The target is an inhibitor I9 domain-containing protein from Ceratopteris richardii: MVEEAKVYIVYMERQERASPETLESSHLQILTSLLGSEEAAMAALLYSYKTTVNGFSAKLTSAQAEELRGKPGVLQVTESQTFQLQGETATTKPNVM

The starting binder is a nanobody: QVQLQESGGGLVQPGGSLRLSCIASGRDSDLDATGWFRQVPGKERTFVSGINFILEEMYYVNSVKGRFTISRDRAKNTVYLQMNSLKPEDTAVYYCAAQDIHKGKEYWGQGTQVTVSS

Modelled complex:
């Protein structure tokens, strides 16, 4: 039986002096450790939260989400059945603000 | 669209107090977290304090612990930063930032100047 991936929101400890780039890199690092490769991590990652909240959203199985709950620096892992990036109904070009 | 408006900045003497406000308005202004950042000219914007509404947690950088208090008035959709025992090194433009976690959106205000000087 293949376990279905769902969207999870992962809340992590807020680092005092970490830059947005450092936070974003740490999200990929924890996912890489969880999923076994950076390629798998990039495919699973949906969004990195790097201002007030440190954390990310990702497509994970429930077993993977449970494994994350035990990792240092992870505060909470919550399934989001309502997650939707704003503007997902139309293709947008990359534009970093 | 969510709009953030800061207010409450100003000129104050060392040891004084100010209270900053960040009011969120517009459609879909149900935000999941709000925080304060500050910026001195020529340097990058740095985190000061934040509140995660989902986990109900408050965060403070060490340089402001015991002096600054973040709080929320949900009915007014406003987050406050009470700044006590102000020091010259607190001089900066203060920005609020808010996050809508479930839509992957982040919003910034325009900033309010805080100047601590004799």
């Amino acid at each position: 039986m293949v376990e279905e991936a769902k969207v999870y929101i992962v809340y992590m400890e807020r680092q005092e002096r970490a830059s947005p780039e450092t936070l974003e890199s740490s999200h990929l690092q924890i996912l890489t450790s969880l999923l076994g490769s950076e390629e798998a991590a990039m495919a699973a990652l949906l969004y990195s939260y790097k201002t007030t909240v440190n954390g990310f959203s990702a497509k994970l199985t429930s077993a993977q989400a449970e494994e994350l709950r035990g990792k240092p620096g992870v505060l909470q892992v919550t399934e989001s059945q309502t997650f939707q990036l704003q503007g997902e109904t139309a293709t947008t070009k990359p534009n970093v603000m | 669209q969510v709009q953030l408006q800061e207010s409450g900045g100003g000129l104050v003497q060392p040891g004084g107090s100010l209270r900053l406000s960040c009011i969120a308005s517009g459609r879909d202004s149900d935000l999941d977290a709000t925080g304060w950042f500050r910026q001195v000219p020529g340097k990058e914007r740095t985190f000061v304090s934040g509140i995660n509404f989902i986990l109900e947690e408050m965060y403070y950088v060490n340089s402001v612990k015991g002096r600054f208090t973040i709080s929320r008035d949900r009915a007014k959709n406003t987050v406050y930063l009470q700044m006590n025992s102000l020091k010259p090194e607190d001089t900066a433009v203060y920005y609020c930032a808010a996050q809508d976690i479930h839509k992957g959106k982040e919003y910034w205000g325009q900033g309010t100047q805080v100047t601590v000087s004799s």

The site combines target strand residues, including I9, Y11, Y47 and Y49, with loops around target R14, T51 to V53, and S80 to Q86. The nanobody's CDR1 meets target T52, CDR2 lies against target Y11 and R14, and CDR3 reaches from target T51 to Q86. Numbering is sequential along each chain and follows no antibody scheme.

All structures and binding effects here are computed predictions, not laboratory measurements. Each mutant makes its swaps in the incumbent, the best binder so far.

## Mutant 1: G104Q+E106W

In CDR3, the G104 backbone hydrogen-bonds to target Y47, while E106 grazes target Y47 to T51. The predicted interaction with the target suffers, and the starting design stays. The mutant has no reliable pose, so crowding by the larger side chains is only a guess.

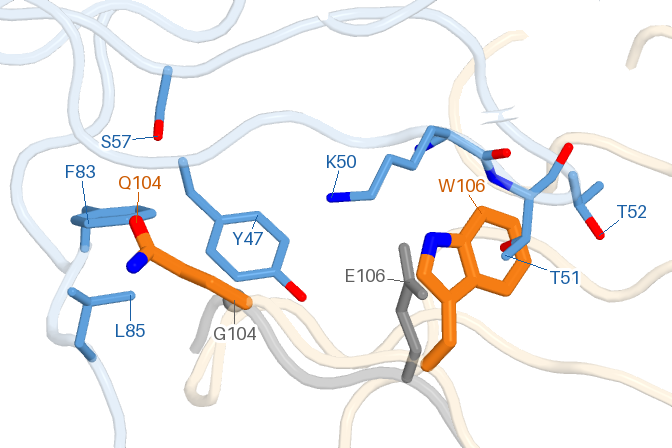
G104Q+E106W is laid onto the earlier pose near target Y47, T51 and L85, with old side chains gray, new ones orange and target residues blue. In every panel, a dashed line is a polar contact in that particular model; the discussion ignores those that don't recur across predictions.

## Mutant 2: I101L+K105Q

In CDR3, I101 rests against target I9, Y49 and V53, and K105 against target Q86. This mutant is predicted to bind far more favorably than the incumbent and replaces it.

L101 keeps those contacts and its backbone hydrogen bond to target Y49, and also reaches target Y11. Q105 still meets target Q86, and binder H102 gains target I9, although some framework contact with target E16 goes. Leucine branches farther from the backbone than isoleucine and may fill this hydrophobic patch better, but K105Q could share the credit.

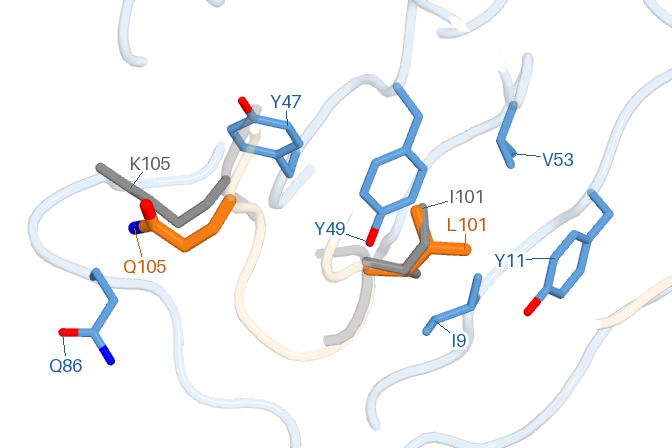
I101L+K105Q is shown with target I9, Y11, Y49, V53 and Q86.

## Mutant 3: Q99I+H102K

In CDR3, Q99 hydrogen-bonds to target T51 and the V53 backbone. H102 touches target I9, bonds to target S80 and pairs backbones with target Q84. The predicted verdict is greatly reduced binding. No dependable pose emerges, but isoleucine cannot make glutamine's side-chain hydrogen bonds, a likely cost.

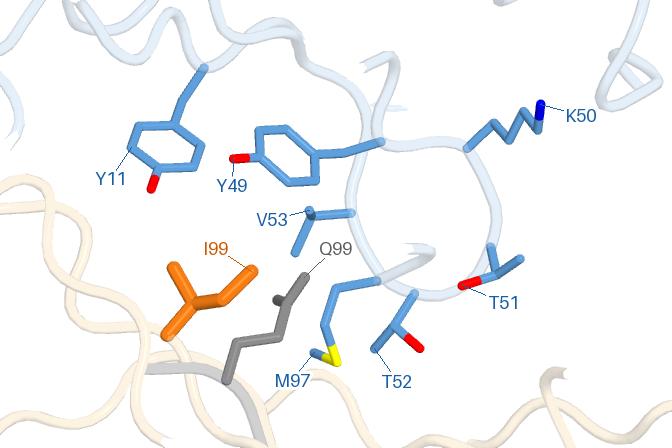
Q99I is shown with target T51, T52 and V53.

## Mutant 4: K103N+E106L

CDR3's K103 skims target Q84 to Q86, while E106, in this incumbent, hydrogen-bonds to target T51. With these swaps, the modelled complex seems much more loosely bound, and its geometry is uncertain. Removing the carboxylate that bonds to target T51 may contribute.

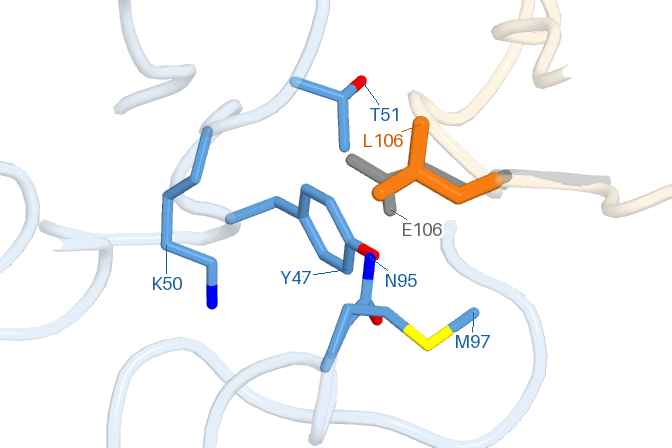
E106L is laid onto the earlier pose near target Y47, K50 and T51.

## Mutant 5: Y59S+L101I

CDR2's Y59 leans on target R14 and T52, and L101 covers target I9, Y11, Y49 and V53. Under these swaps, predicted affinity goes down sharply. The binder cannot be placed reliably, though losing the aromatic ring and reshaping position 101 could both weaken packing.

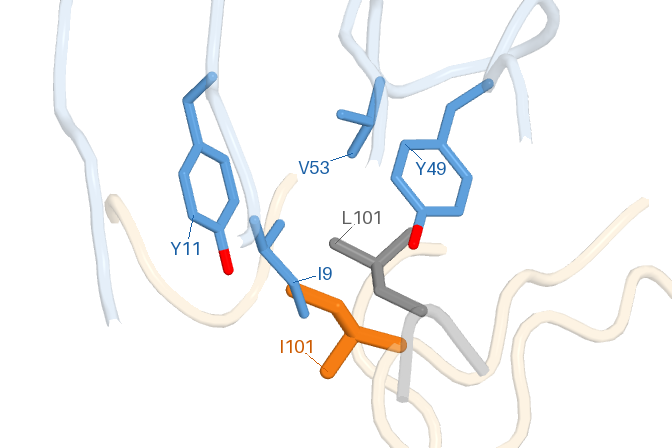
L101I is laid onto the earlier pose among target I9, Y11, Y49 and V53.

## Mutant 6: Q99L+G104Q

Q99 bonds to target T51 and V53, while G104 lightly brushes target Y47, Y49, F83 and L85. With the binder so modified, computed affinity falls steeply, leaving no trustworthy pose. Another aliphatic replacement of Q99 accompanies a loss, suggesting that its amide matters, although G104Q has also appeared in a losing mutant.

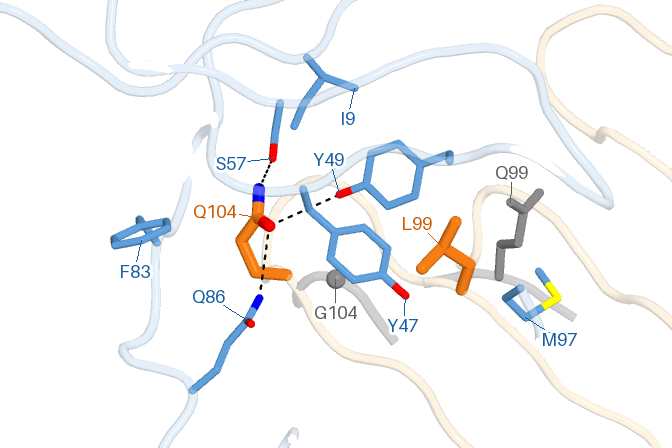
Q99L+G104Q is shown with target I9, Y47, Y49 and F83.

## Mutant 7: N52I+L101V

CDR2's N52 hardly reaches target Y11, T52 and V53, beside the patch that L101 covers. The predicted interaction benefits, and this mutant becomes the incumbent.

I52 now packs against target Y11, T52 and V53, and binder I54 gains target Q76. The shorter V101 keeps target I9 and Y49 but releases Y11 and V53. Plausibly, a hydrophobic side chain from CDR2 takes over the surface that CDR3 gives up.

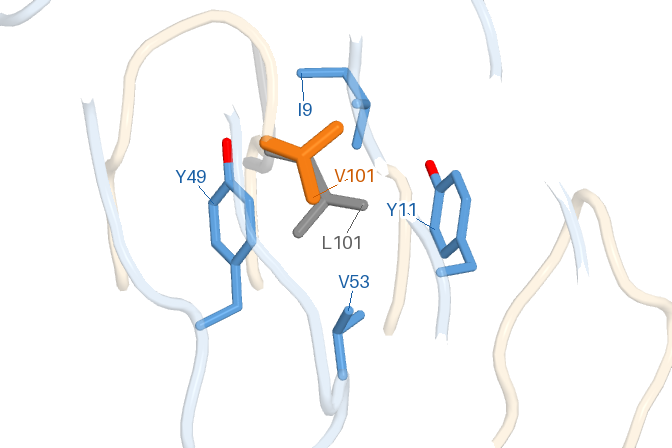
L101V is shown with target I9, Y11, Y49 and V53.

## Mutant 8: L55F+Y59L

In CDR2, L55 contacts target Y11, L75 and Q76, and Y59 contacts target R14. In simulations of the complex, the mutant's computed binding is far less favorable than the incumbent's.

F55 loses target L75 and binder I54 loses target Q76, while L59 still meets target R14. The rigid phenyl ring may fit the strands poorly, or leucine may be a poor substitute for tyrosine against arginine. New hydrogen bonds from binder N62 and Q99 do not compensate.

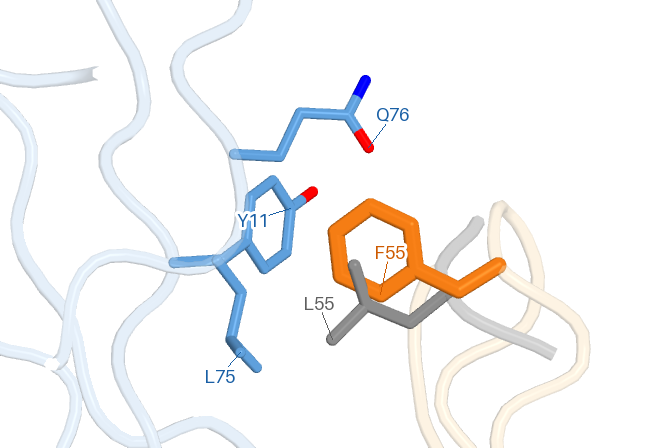
L55F is shown with target Y11, L75 and Q76.

## Mutant 9: G50T+V101D

CDR2's G50 grazes target T52, and V101 sits against target I9 and Y49. The computed verdict is much weaker binding, with no settled pose. Placing aspartate's charge on a hydrophobic patch is probably costly, because it must shed water with little in return.

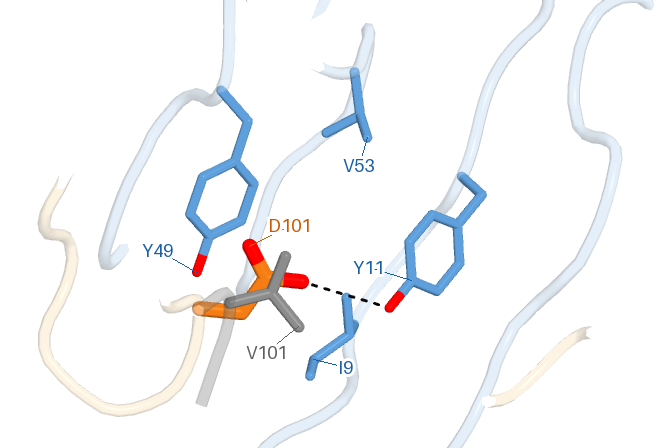
V101D is shown with target I9, Y11, Y49 and V53.

## Mutant 10: I51D+V101L+G104S

CDR2's I51 only brushes target T52, V101 contacts target I9 and Y49, and G104 skims target Y47, Y49 and L85. With these swaps, the modelled complex seems more tightly bound, and all three pass into the new incumbent.

L101 recovers target Y11 and V53. S104 nestles against target Y47 and L85 and hydrogen-bonds to the target Q84 backbone, as suits a small hydroxyl side chain. These gains apparently outweigh lost contacts at binder L55 and E106. D51 remains marginal to the interface, so its role is unexplained.

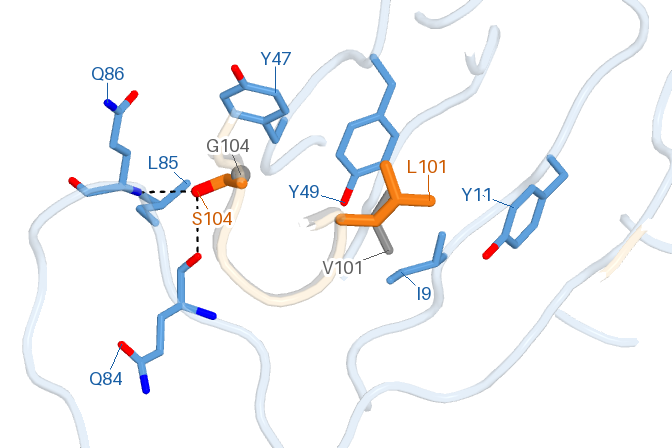
V101L+G104S is shown with target I9, Y11, Y47, Y49, Q84 and L85.

## Mutant 11: G35S+I52M

CDR1's G35 scarcely meets target T52, while I52 presses on target Y11, T52 and V53. Under these swaps, expected affinity drops a long way.

S35 gains packing and a hydrogen bond with target T52, but binder M52 and A33 no longer pack there, and binder I54 and Y59 lose target Q76 and R14, respectively. The new bond may come at the price of the surrounding fit.

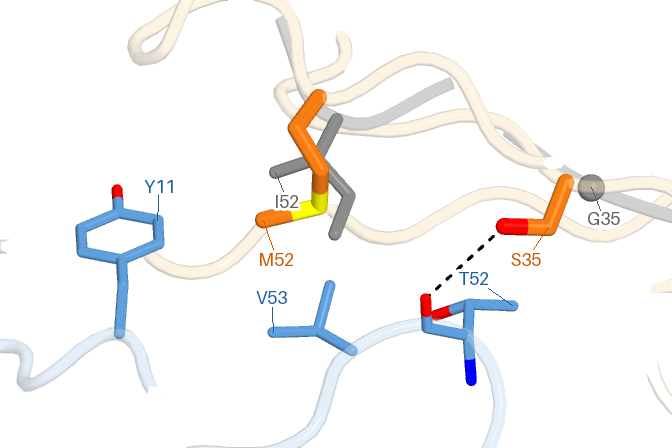
G35S+I52M is shown with target Y11, T52 and V53.

## Mutant 12: I52L+L55G+Y59R

In CDR2, I52 contacts target Y11, T52 and V53, L55 meets target L75, and Y59 meets target R14. The modified binder's predicted affinity falls heavily, and its placement is unclear. Glycine removes a packing side chain, and R59 may repel target R14.

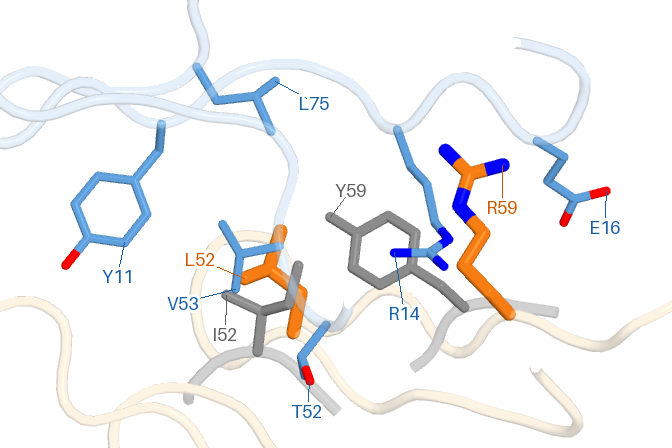
I52L+Y59R is shown with target Y11, R14, E16, T52 and V53.

## Mutant 13: A33L+L55K+S104L

CDR1's A33 touches target T52, L55 touches target L75, and S104 engages target Y47, Q84 and L85. The predicted interaction suffers badly. Without a credible pose the cause is open, but leucine may be too large at either small position, and lysine brings charge to a nonpolar contact.

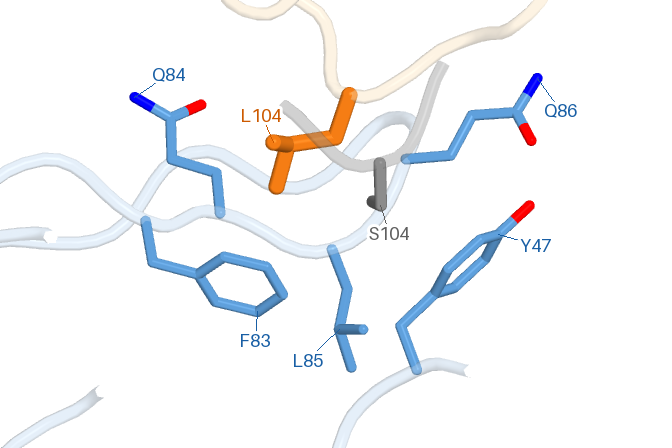
S104L is laid onto the earlier pose near target Y47, Q84 and L85.

## Mutant 14: L101I+H102I

L101 spans target I9, Y11, Y49 and V53, while H102 touches target I9 and bonds to target S80 and Q84. The mutant is predicted to bind less favorably than the incumbent.

I101 falls short of target Y11. I102 keeps the backbone pairing with target Q84 but trades target I9 and S80 for T82 and F83. That packing probably fails to replace leucine's reach and histidine's side-chain hydrogen bond.

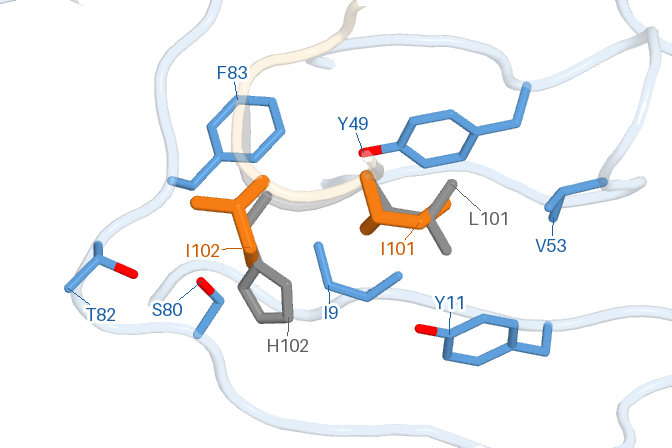
L101I+H102I is shown with target I9, Y11, S80, T82 and F83.

## Mutant 15: L101P+S104N

Besides packing, L101 bonds through its backbone to target Y49, and S104 bonds to the target Q84 backbone. The predicted verdict is severely reduced binding, with no convincing pose. Proline restricts the backbone and lacks an amide hydrogen, so it may distort CDR3, while asparagine may not fit where serine does.

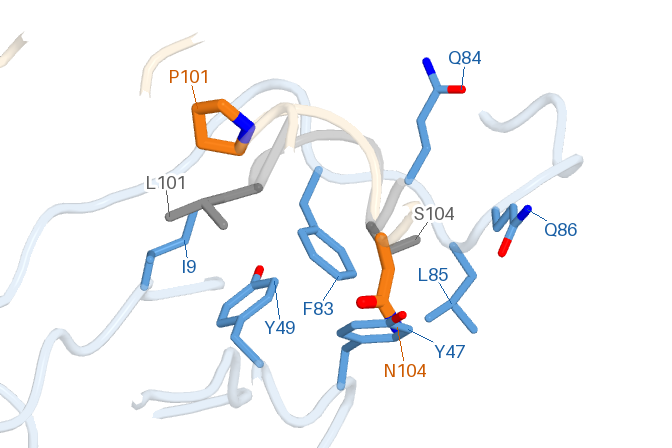
L101P+S104N is laid onto the earlier pose near target I9, Y47, Y49 and Q84.

## Mutant 16: T34N+I54Y+E106Q

CDR2's I54 lies against target Y11 and Q76. CDR1's T34 just grazes target T52, as E106 does target Y47, K50 and T51. With these swaps, the modelled complex seems far looser, and its arrangement is unresolved. Tyrosine may be too bulky against the strands, though the other swaps could also matter.

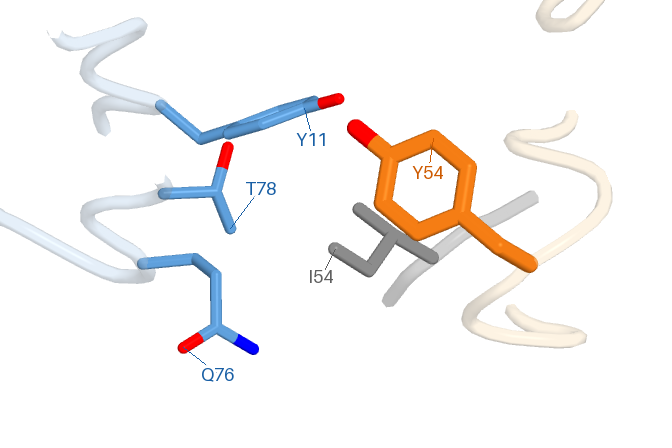
I54Y is laid onto the earlier pose near target Y11, Q76 and T78.

## Mutant 17: L101I+E106F

L101 occupies the patch around target Y11 and Y49, and E106 lies at the rim near target K50. Under these swaps, computed affinity goes down greatly, and no firm pose results. Isoleucine may again lack reach, while phenylalanine removes a charge that may complement the target's lysine.

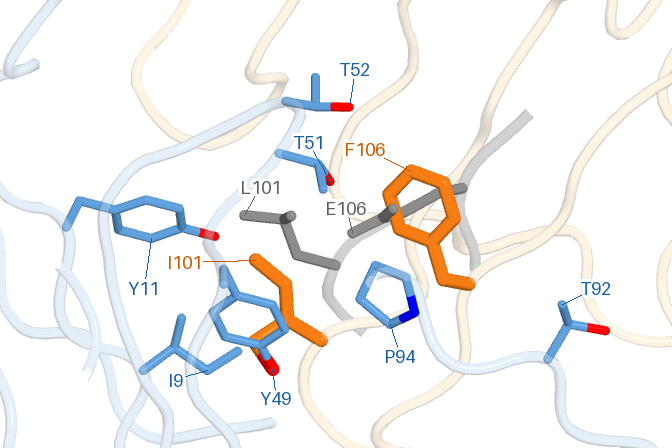
L101I+E106F is shown with target I9, Y11, Y49 and T51.

## Mutant 18: S104M+E106L

S104 touches target Y47 and L85 and bonds to target Q84, while E106 skirts target K50 and T51. Once the binder carries these swaps, its predicted affinity falls sharply.

M104 adds target F83 but loses the hydrogen bond, and L106 rests on target T51. Meanwhile, binder A33 and I52 lose target T52, and binder Y59 loses target R14. Extra bulk in CDR3 may shift the other loops out of place.

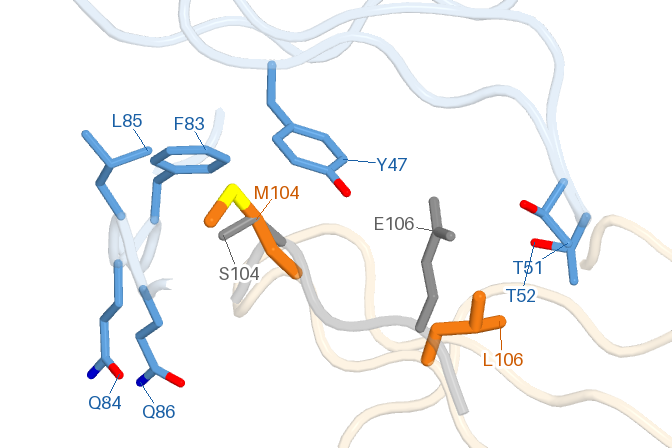
S104M+E106L is shown with target Y47, T51, F83, Q84 and L85.

## Mutant 19: L101I+H102F+E106Y

L101 covers the target's hydrophobic patch, H102 bonds to target S80 and Q84, and E106 brushes target K50. The predicted interaction suffers greatly, and the incumbent stays. The pose is too uncertain to explain why, though phenylalanine cannot reproduce histidine's hydrogen bond to target S80.

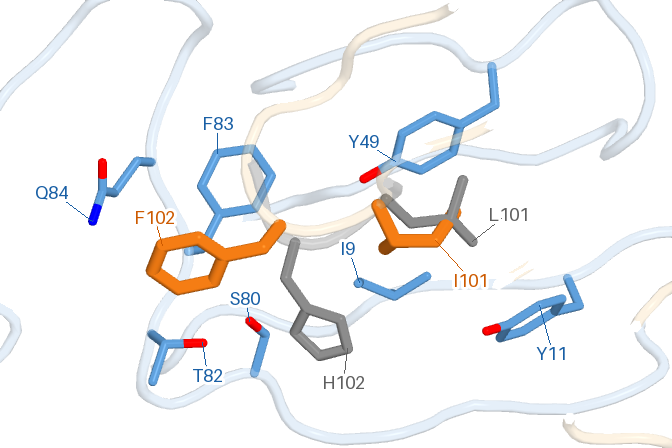
L101I+H102F is laid onto the earlier pose near target I9, Y11, Y49, S80 and Q84.

## The resulting design

The best design overall is mutant 10, which carries I51D+N52I+I101L+G104S+K105Q and is predicted to bind far better than the start, with a confidently modelled interface.

Its sequence is: QVQLQESGGGLVQPGGSLRLSCIASGRDSDLDATGWFRQVPGKERTFVSGDIFILEEMYYVNSVKGRFTISRDRAKNTVYLQMNSLKPEDTAVYYCAAQDLHKSQEYWGQGTQVTVSS

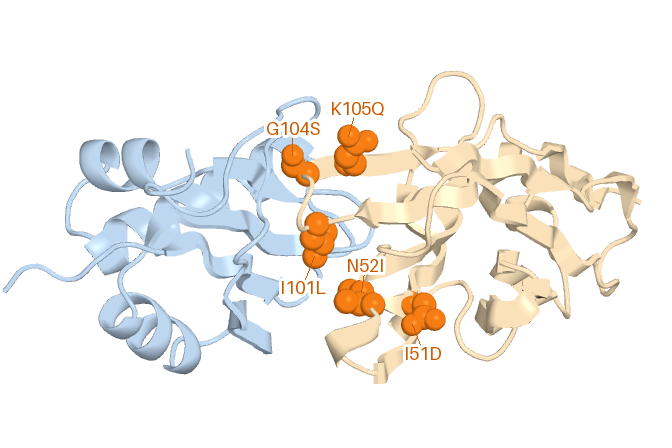
The whole final complex shows the target in pale blue and the binder in pale orange, with side chains that differ from the start as orange spheres.

## What this target wants

No swap is tested alone, so preferences at single positions are inferences. The predictions favor aliphatic cover over target I9, Y11, Y49 and V53, best supplied here by binder L101 and I52. Valine at 101 is tolerated alongside I52, whereas every mutant returning to isoleucine there loses. Binder I54 and L55 extend the nonpolar surface along the strands, and the aromatic F47 and Y59 lie against target R14.

Around that core, the predictions favor well-placed polar groups: binder Q99 for target T51 and the V53 backbone, H102 for target S80, and the small S104 for the target Q84 backbone. They also favor keeping binder positions 33, 35 and 50 small and retaining E106, despite its light contact.

The swaps to avoid, on these predictions, put charge or proline at binder position 101, anything larger than serine at 104, aromatic bulk at 54 or 55, or hydrophobic side chains at 99, 102 or 106.